Design review of a minibinder against a cyanobacterial pentapeptide repeat protein

The site on this pentapeptide repeat protein from Cyanophyceae posed a problem of mixed chemistry. Its loops presented phenylalanines and isoleucines among lysines, asparagines and an arginine, so a binder had to cover greasy surface while accommodating charged and polar groups that are costly to take out of water.

Target sequence: MNDEQLSIIQKGAIAWNVWRKQNAKDKIDLMKANLKDARLINVDLREAKLIKTDLRKANLFKANLSKANLFRADLREANLLKTNFKGANLFGVDFAKANLLEADFEGANVKGTNFRGAINLRAEQIQVAIFWQEAMYDEPFRKKLGLSK

Starting binder, a helical design of 67 residues: MSPLEKFSNLFVATDRAAKTKKGKEALSDFADKYMQEVWQGYLNGEDKIIEAVIKKLEKLYKKVEAS

Computed backbone of the complex, before any changes:
């Protein structure tokens, strides 16, 4: 985890996005960061290392997380309306009680991802993810997807 | 089976085999060290990088399975 980057993102998405423009070549390392309750509307986290990052209850409305590595990140209760997860690694992520309305999962890795208790998830959103059949879903939604068990 | 799928399946199998706190911590430390390399390898089409990490994970699997 990069402590300078953590300090900047804790100031909010506007300060972070300005810093990102000025430091476009920097690799982003927020692994295991505590970003619980963070206000990250429109944040640019493309390609960021977010392995095991705590994002519970964060507001990520319209955030760009494309190609980010979110392995086992905690996104419970986050606002993920229109969040871009294209090509992200979501292996083992917890989305319980998160709002996923219009979130984009195209090409995202959702193996072992917990969608049980997720809010506003639609079948067509998830069927464009890789390994989507191997994620965890509520039973009614699992039936809607045509999955056994 | 793609290298990403092989890695992912072995990771899940190792997690299931790791019954002790020490075994679970070893797998957690493995992910801390190598998961970024696996993902970047996948995005860049660098299968040899993923395959090298698979070999390391196989060694860990054998250790946790035996314990």
């Amino acid at each position: 985890m990069n402590d300078e980057q953590l300090s900047i993102i804790q100031k909010g998405a506007i300060a972070w996005n300005v810093w990102r423009k000025q430091n476009a070549k920097d690799k982003i390392d927020l692994m295991k960061a505590n970003l619980k309750d963070a206000r990250l509307i429109n944040v640019d986290l493309r390609e960021a290392k977010l392995i095991k990052t705590d994002l519970r209850k964060a507001n990520l409305f319209k955030a760009n997380l494309s190609k980010a590595n979110l392995f086992r990140a905690d996104l419970r209760e986050a606002n993920l309306l229109k969040t871009n997860f294209k090509g992200a690694n979501l292996f083992g992520v917890d989305f319980a009680k998160a709002n996923l309305l219009e979130a984009d999962f195209e090409g995202a890795n959702v193996k072992g991802t917990n969608f049980r208790g997720a809010i506003n998830l639609r079948a067509e959103q998830i069927q464009v993810a890789i390994f989507w059949q191997e994620a965890m879903y509520d039973e009614p939604f699992r039936k809607k997807l045509g999955l056994s068990k | 089976m793609s290298p990403l799928e092989k890695f992912s399946n072995l990771f899940v199998a190792t997690d299931r085999a790791a019954k002790t706190k020490k075994g679970k911590e070893a797998l957690s430390d493995f992910a801390d060290k190598y998961m970024q390399e696996v993902w970047q390898g996948y995005l860049n089409g660098e299968d040899k990088i993923i395959e090298a990490v698979i070999k390391k994970l196989e060694k860990l699997y054998k250790k946790v399975e035996a314990s």

Nothing was tested at the bench, and all structures and changes in binding described here were predicted by a model.

At the start, the binder's first helix laid L4 and E5 against target F131, F11 against target F71 and F91, and V12 against target F91. Binder S8 and N9 met target K111, and binder D15 paired with target R72. The second helix ran from binder S28 and D32, both at target K52, through binder M35, Q36 and W39 around target N69, to binder Y42 on target I130. Each round edited the working design, meaning the best binder so far.

Round 1 was F11->Y, in the first helix, and one would expect this variant to bind more tightly than the starting design. Both rings lay against target F71 and F91. Tyrosine kept the aromatic surface and added a hydroxyl, which may have suited the polar surroundings, but no new contact appeared to explain the gain. Y11 was carried forward.

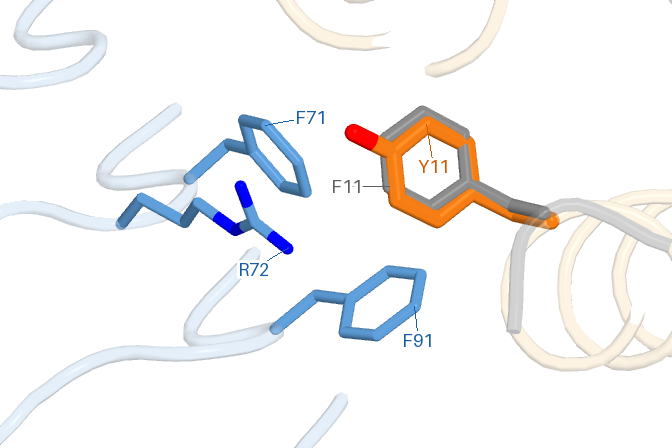
Binder edit F11->Y, with the old side chain in gray, the new one in orange, and target F71, R72 and F91 in blue. Only one of the repeated predictions is pictured each time, with dashes for its possible hydrogen bonds; the text goes by what most predictions agree on, which may be fewer bonds.

Round 2 put W39->H + L43->H on the second helix, and predicted binding fell far below that of the working design. Binder W39 had covered target N69, A88, N89 and N109, while binder L43 had rested against target K67. The variant could not be placed reliably on the target. Histidine is smaller than tryptophan and more polar than either original residue, so lost packing was a likely cause, though the two edits were not separated. Both were dropped.

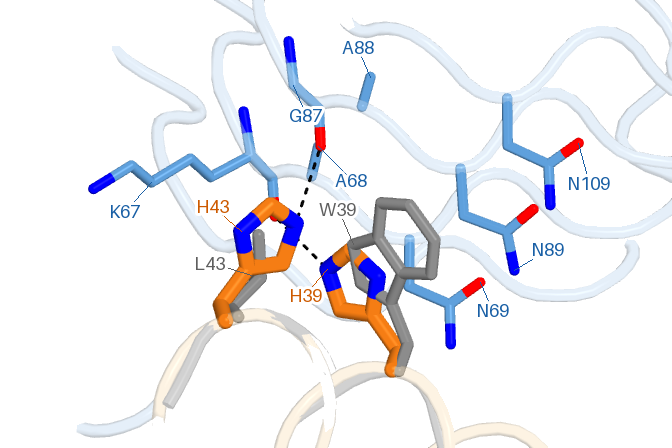
Binder edits W39->H + L43->H, with target K67, N69, A88, N89 and N109.

In round 3, D32->Y probably left the binder holding the target far less tightly. The aspartate, in the second helix, had touched target M31 and formed salt bridges with target K32 and K52. With tyrosine, no trustworthy complex emerged. A bulky neutral ring could not balance the lysines' charge and may also have crowded them. D32 stayed.

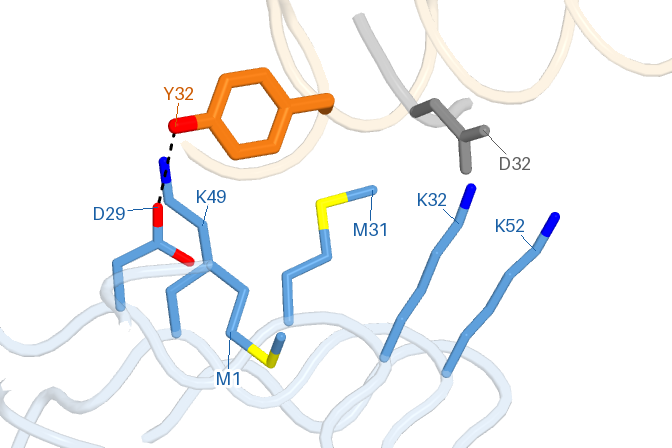
Binder edit D32->Y, with target M31, K32, K49 and K52.

Once E5->A + S8->G + M35->A was made in round 4, the modelled interaction was severely undermined. Binder E5 had touched target F131, binder S8 had touched target K111, and binder M35 had lain across target I51 and F71, with a backbone hydrogen bond to target N69. The variant's position on the target was uncertain. Shortening the methionine could have left a hydrophobic gap, and glycine could have loosened the first helix, but no single edit could be blamed. None was kept.

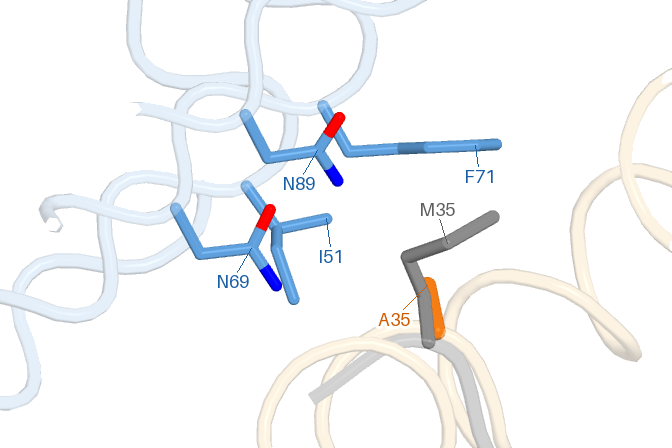
Binder edit M35->A, with target I51, N69, F71 and N89.

Round 5, S28->D, basically left predicted binding where it was. The serine, in the second helix, had hydrogen-bonded to target K52. Aspartate kept the backbone bond to that lysine but exchanged the side-chain bond for a salt bridge with target R72, apparently an even trade. The working design retained S28.

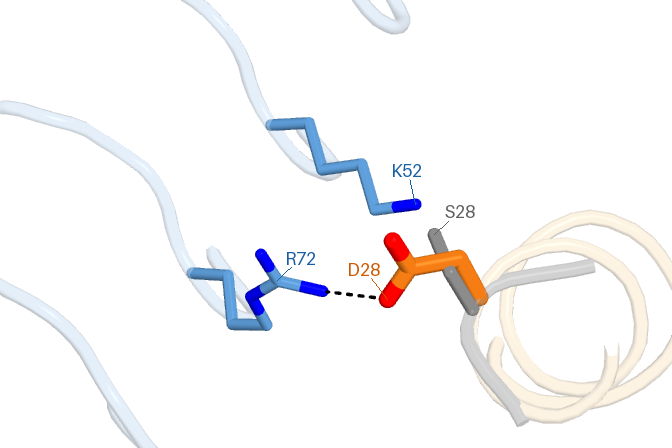
Binder edit S28->D, with target K52 and R72.

Round 6 combined S8->N + Q36->E + Y42->K, a variant expected to bind more weakly than the working design. Binder N8 reached target F91 as well as K111, and binder E36 reproduced the glutamine's contact with target K49 and hydrogen bond to target N69. Binder K42, however, found no lasting partner, whereas the tyrosine had leaned on target I130. That lost hydrophobic contact was a plausible cause, although it was not tested alone. The edits were set aside.

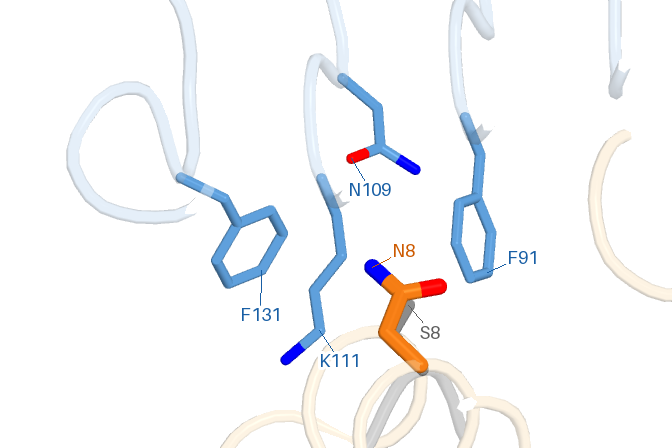
Binder edit S8->N, with target F91, N109, K111 and F131.

Round 7 brought S8->P + N9->V + Q36->M, and computed binding was sharply down. No dependable bound arrangement was found. Binder N9 and Q36 had hydrogen-bonded to target K111 and N69 respectively, roles that nonpolar replacements are poorly equipped to fill. Proline, which lacks a backbone amide hydrogen, may also have distorted the first helix where S8 had met target K111. Any of these could have contributed, and all three edits were discarded.

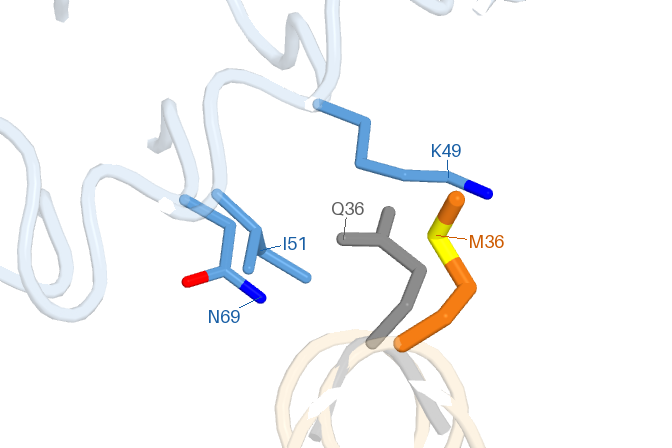
Binder edit Q36->M, laid onto the earlier design's pose, with target K49, I51 and N69.

In round 8, S28->W was predicted to leave the binder less tightly bound. Tryptophan lay against target K52 and R72, but the serine's hydrogen bonds to that lysine disappeared. Contact with a large ring seemed a poor substitute for polar bonding at this basic patch, and the edit was not adopted.

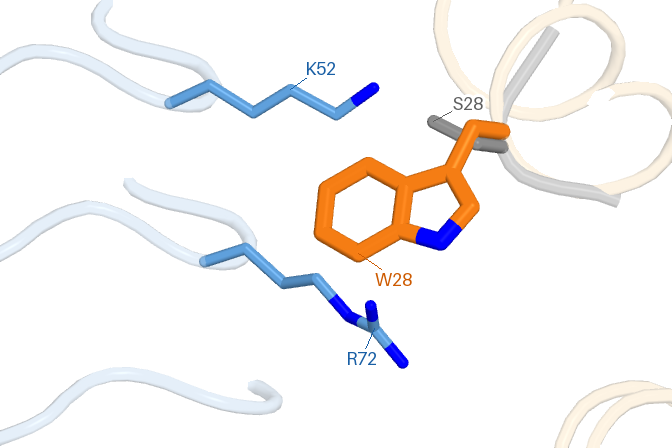
Binder edit S28->W, with target K52 and R72.

With D32->E in place in round 9, the predicted interaction was weakened. Glutamate still touched target M31 and formed salt bridges with target K32 and K52, now also pressing against both lysines. Nearby, binder S28 lost its backbone hydrogen bond to target K52. Since the charge was unchanged, the extra methylene probably disturbed the fit around that lysine. Aspartate was retained.

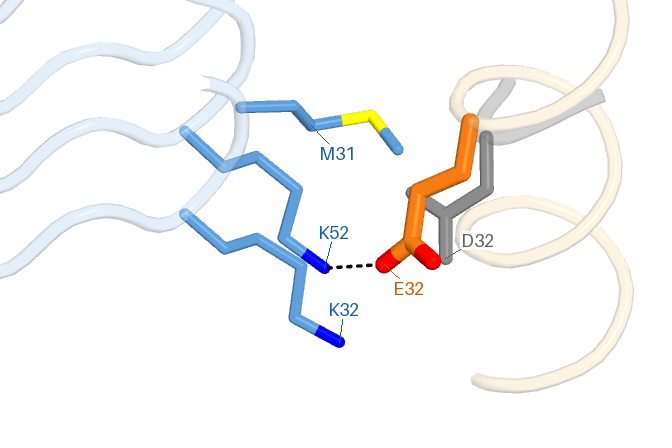
Binder edit D32->E, with target M31, K32 and K52.

Round 10, W39->V, pushed modelled binding steeply downward. The tryptophan had spanned target N69, A88, N89 and N109, and without it the binder had no well-defined placement. A small branched side chain presumably could not cover the same stretch of loops. Here the loss could be traced to position 39 alone, and W39 stayed.

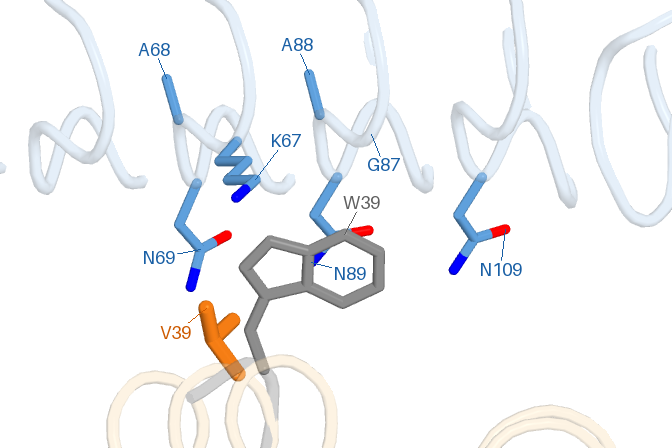
Binder edit W39->V, laid onto the earlier design's pose, with target N69, A88, N89 and N109.

Round 11 was S28->V, and one would expect this variant to bind far more weakly than the working design. Its complex was too uncertain for contacts to be read. Valine lacks the hydroxyl that had bonded to target K52, and its branching close to the backbone is unfavorable in a helix, which might explain why it fared worse than the much larger tryptophan. It was dropped.

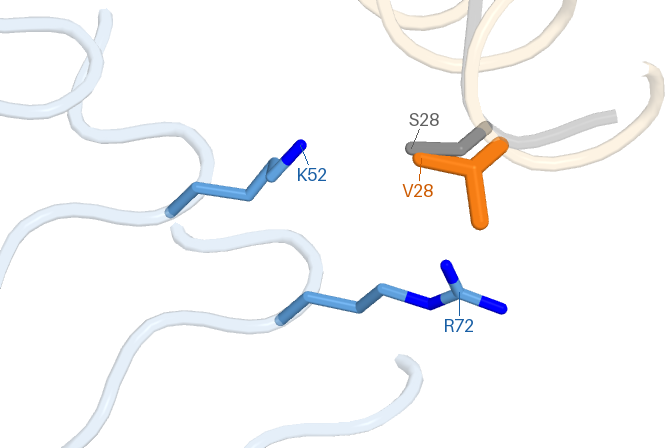
Binder edit S28->V, with target K52 and R72.

Round 12 put V12->E on the first helix, and predicted binding went up. Like valine, glutamate touched target F91 and K111, but it also formed a salt bridge with that lysine, and binder S8 gained contact with target F91. These additions apparently outweighed the approach to the like charge of target E134. E12 entered the working design.

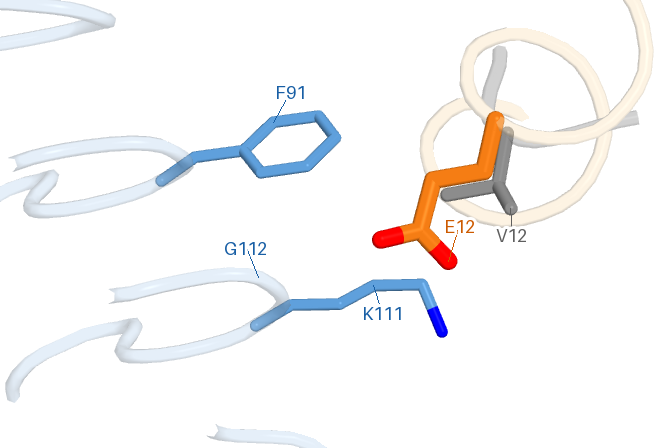
Binder edit V12->E, with target F91, K111 and G112.

In round 13, E5->A + S8->L + S28->D left the binder with a tighter predicted hold. Binder A5 stayed on target F131 without placing an acid near target E134. Binder L8 extended the serine's contacts with target F91 and K111 to target F131, and binder D28 again traded a side-chain hydrogen bond to target K52 for a salt bridge with target R72. Elsewhere, binder M35 reached target F91, and binder W39 hydrogen-bonded to the backbone of target G87. Because S28->D had been neutral earlier, better hydrophobic coverage and reduced repulsion on the first helix were plausible explanations, but neither was isolated. All three edits were carried forward.

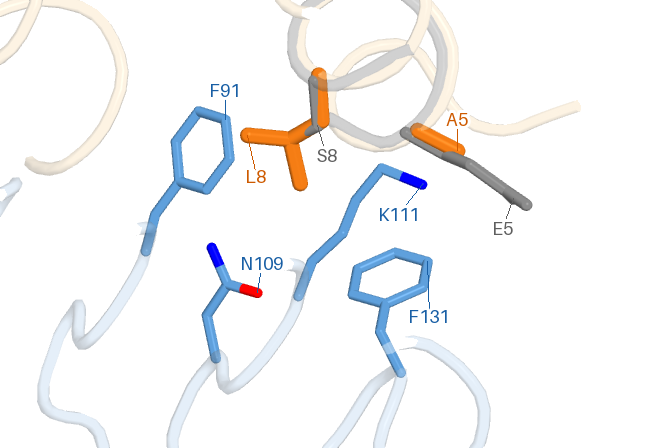
Binder edits S8->L + E5->A, with target F91, N109, K111 and F131.

Once E12->V + A31->S was made in round 14, the computed interaction was strengthened. Returning to valine gave up the salt bridge with target K111 while keeping contact with target F91. In the second helix, S31 preserved the alanine's contact with target F71 and added a hydrogen bond to target K52, which also gained a salt bridge from binder D28. The fuller network around that lysine may have outweighed the lost bridge, or valine may have fitted better beside the new binder L8. Both edits joined the working design.

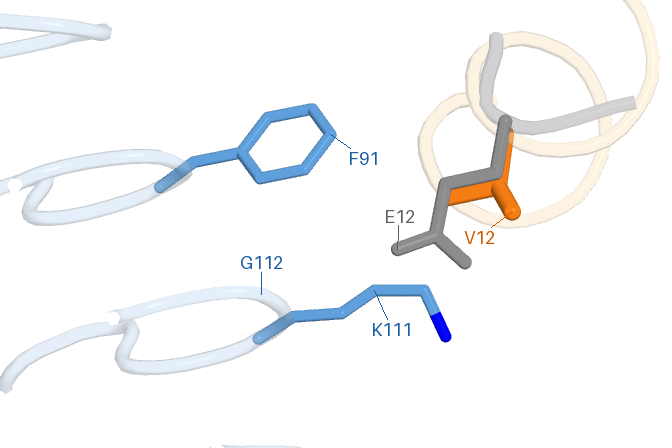
Binder edit E12->V, with target F91, K111 and G112.

Round 15, N9->D + K62->A + S67->D, essentially moved predicted binding in neither direction. Binder D9 turned a hydrogen bond with target K111 into a salt bridge but sat close to target E134, so attraction and repulsion may have cancelled. Binder positions 62, in the third helix, and 67, at the chain's end, had no persistent target contact before or after. The working design was unchanged.

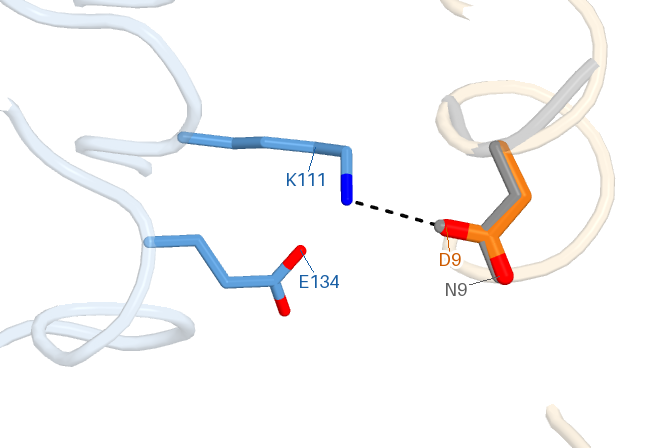
Binder edit N9->D, with target K111 and E134.

Round 16 was L8->A, a variant expected to bind more weakly than the working design. Alanine still met target F91 and K111 but fell short of target F131, and binder M35 lost its contact with target F91. This single edit supported the idea that leucine's reach across the aromatic patch mattered. L8 was kept.

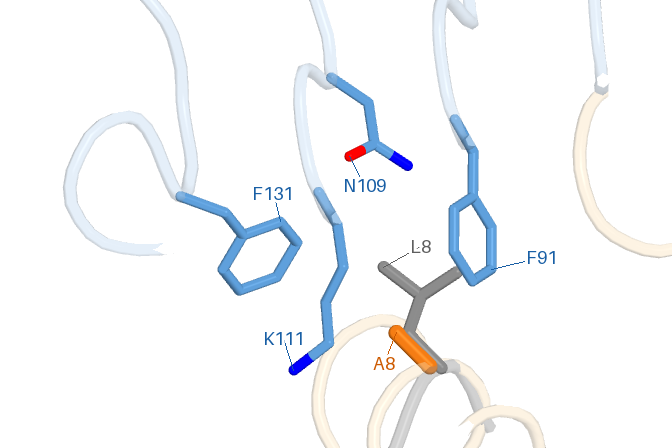
Binder edit L8->A, with target F91, N109, K111 and F131.

Round 17 placed A5->I + W39->K + L43->I on the binder, and modelled binding dropped a long way. Binder A5 had touched target F131, W39 the loops around target N89, and L43 target K67, but the variant gave no credible complex to compare. Replacing a broad ring with a flexible cation on a lysine-rich surface was a likely problem, consistent with the other edits at position 39, although the isoleucines could have contributed. None of the edits was retained.

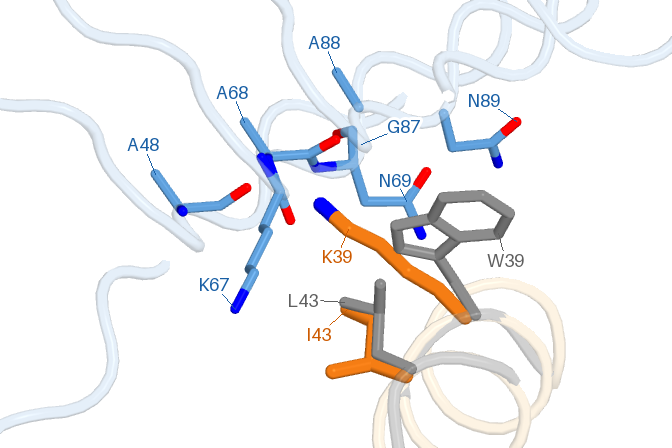
Binder edits W39->K + L43->I, laid onto the earlier design's pose, with target K67, N69, A88 and N89.

The best design overall came from round 14 and differed from the start by E5->A + S8->L + F11->Y + S28->D + A31->S. It was predicted to bind far better than the starting design, with a confidently modelled interface.

Final binder sequence: MSPLAKFLNLYVATDRAAKTKKGKEALDDFSDKYMQEVWQGYLNGEDKIIEAVIKKLEKLYKKVEAS

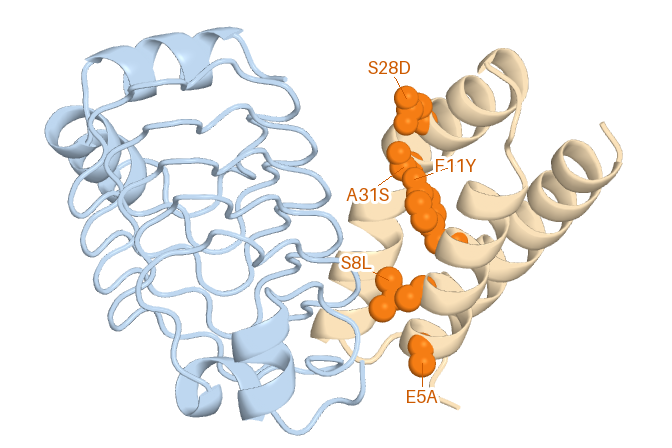
The whole final complex, with the target in pale blue, the binder in pale orange, and side chains that differ from the start as orange spheres.

The predictions favored a hydrophobic first helix over target F71, F91 and F131, supplied by binder L4, A5, L8, Y11 and V12. Leucine was preferred to alanine at position 8, and tyrosine to phenylalanine at 11. Position 12 accepted valine or glutamate, and an acid in place of binder N9 showed no evident advantage, perhaps because target E134 lay close by. At the basic patch of target K32, K52 and R72, the favored binder residues were short and polar: aspartate at 32, serine or aspartate at 28, and serine at 31, the last tested only alongside another edit.

Further along the second helix, the predictions strongly favored keeping binder W39. Binder M35 over target I51, F71 and F91, Q36 at target N69, Y42 at target I130 and L43 at target K67 also looked worth preserving, though that evidence came only from combined edits. The changes to avoid were replacing the tryptophan, lengthening D32 or making it aromatic, putting a bulky or nonpolar side chain at 28 and, less certainly, introducing glycine or proline at 8.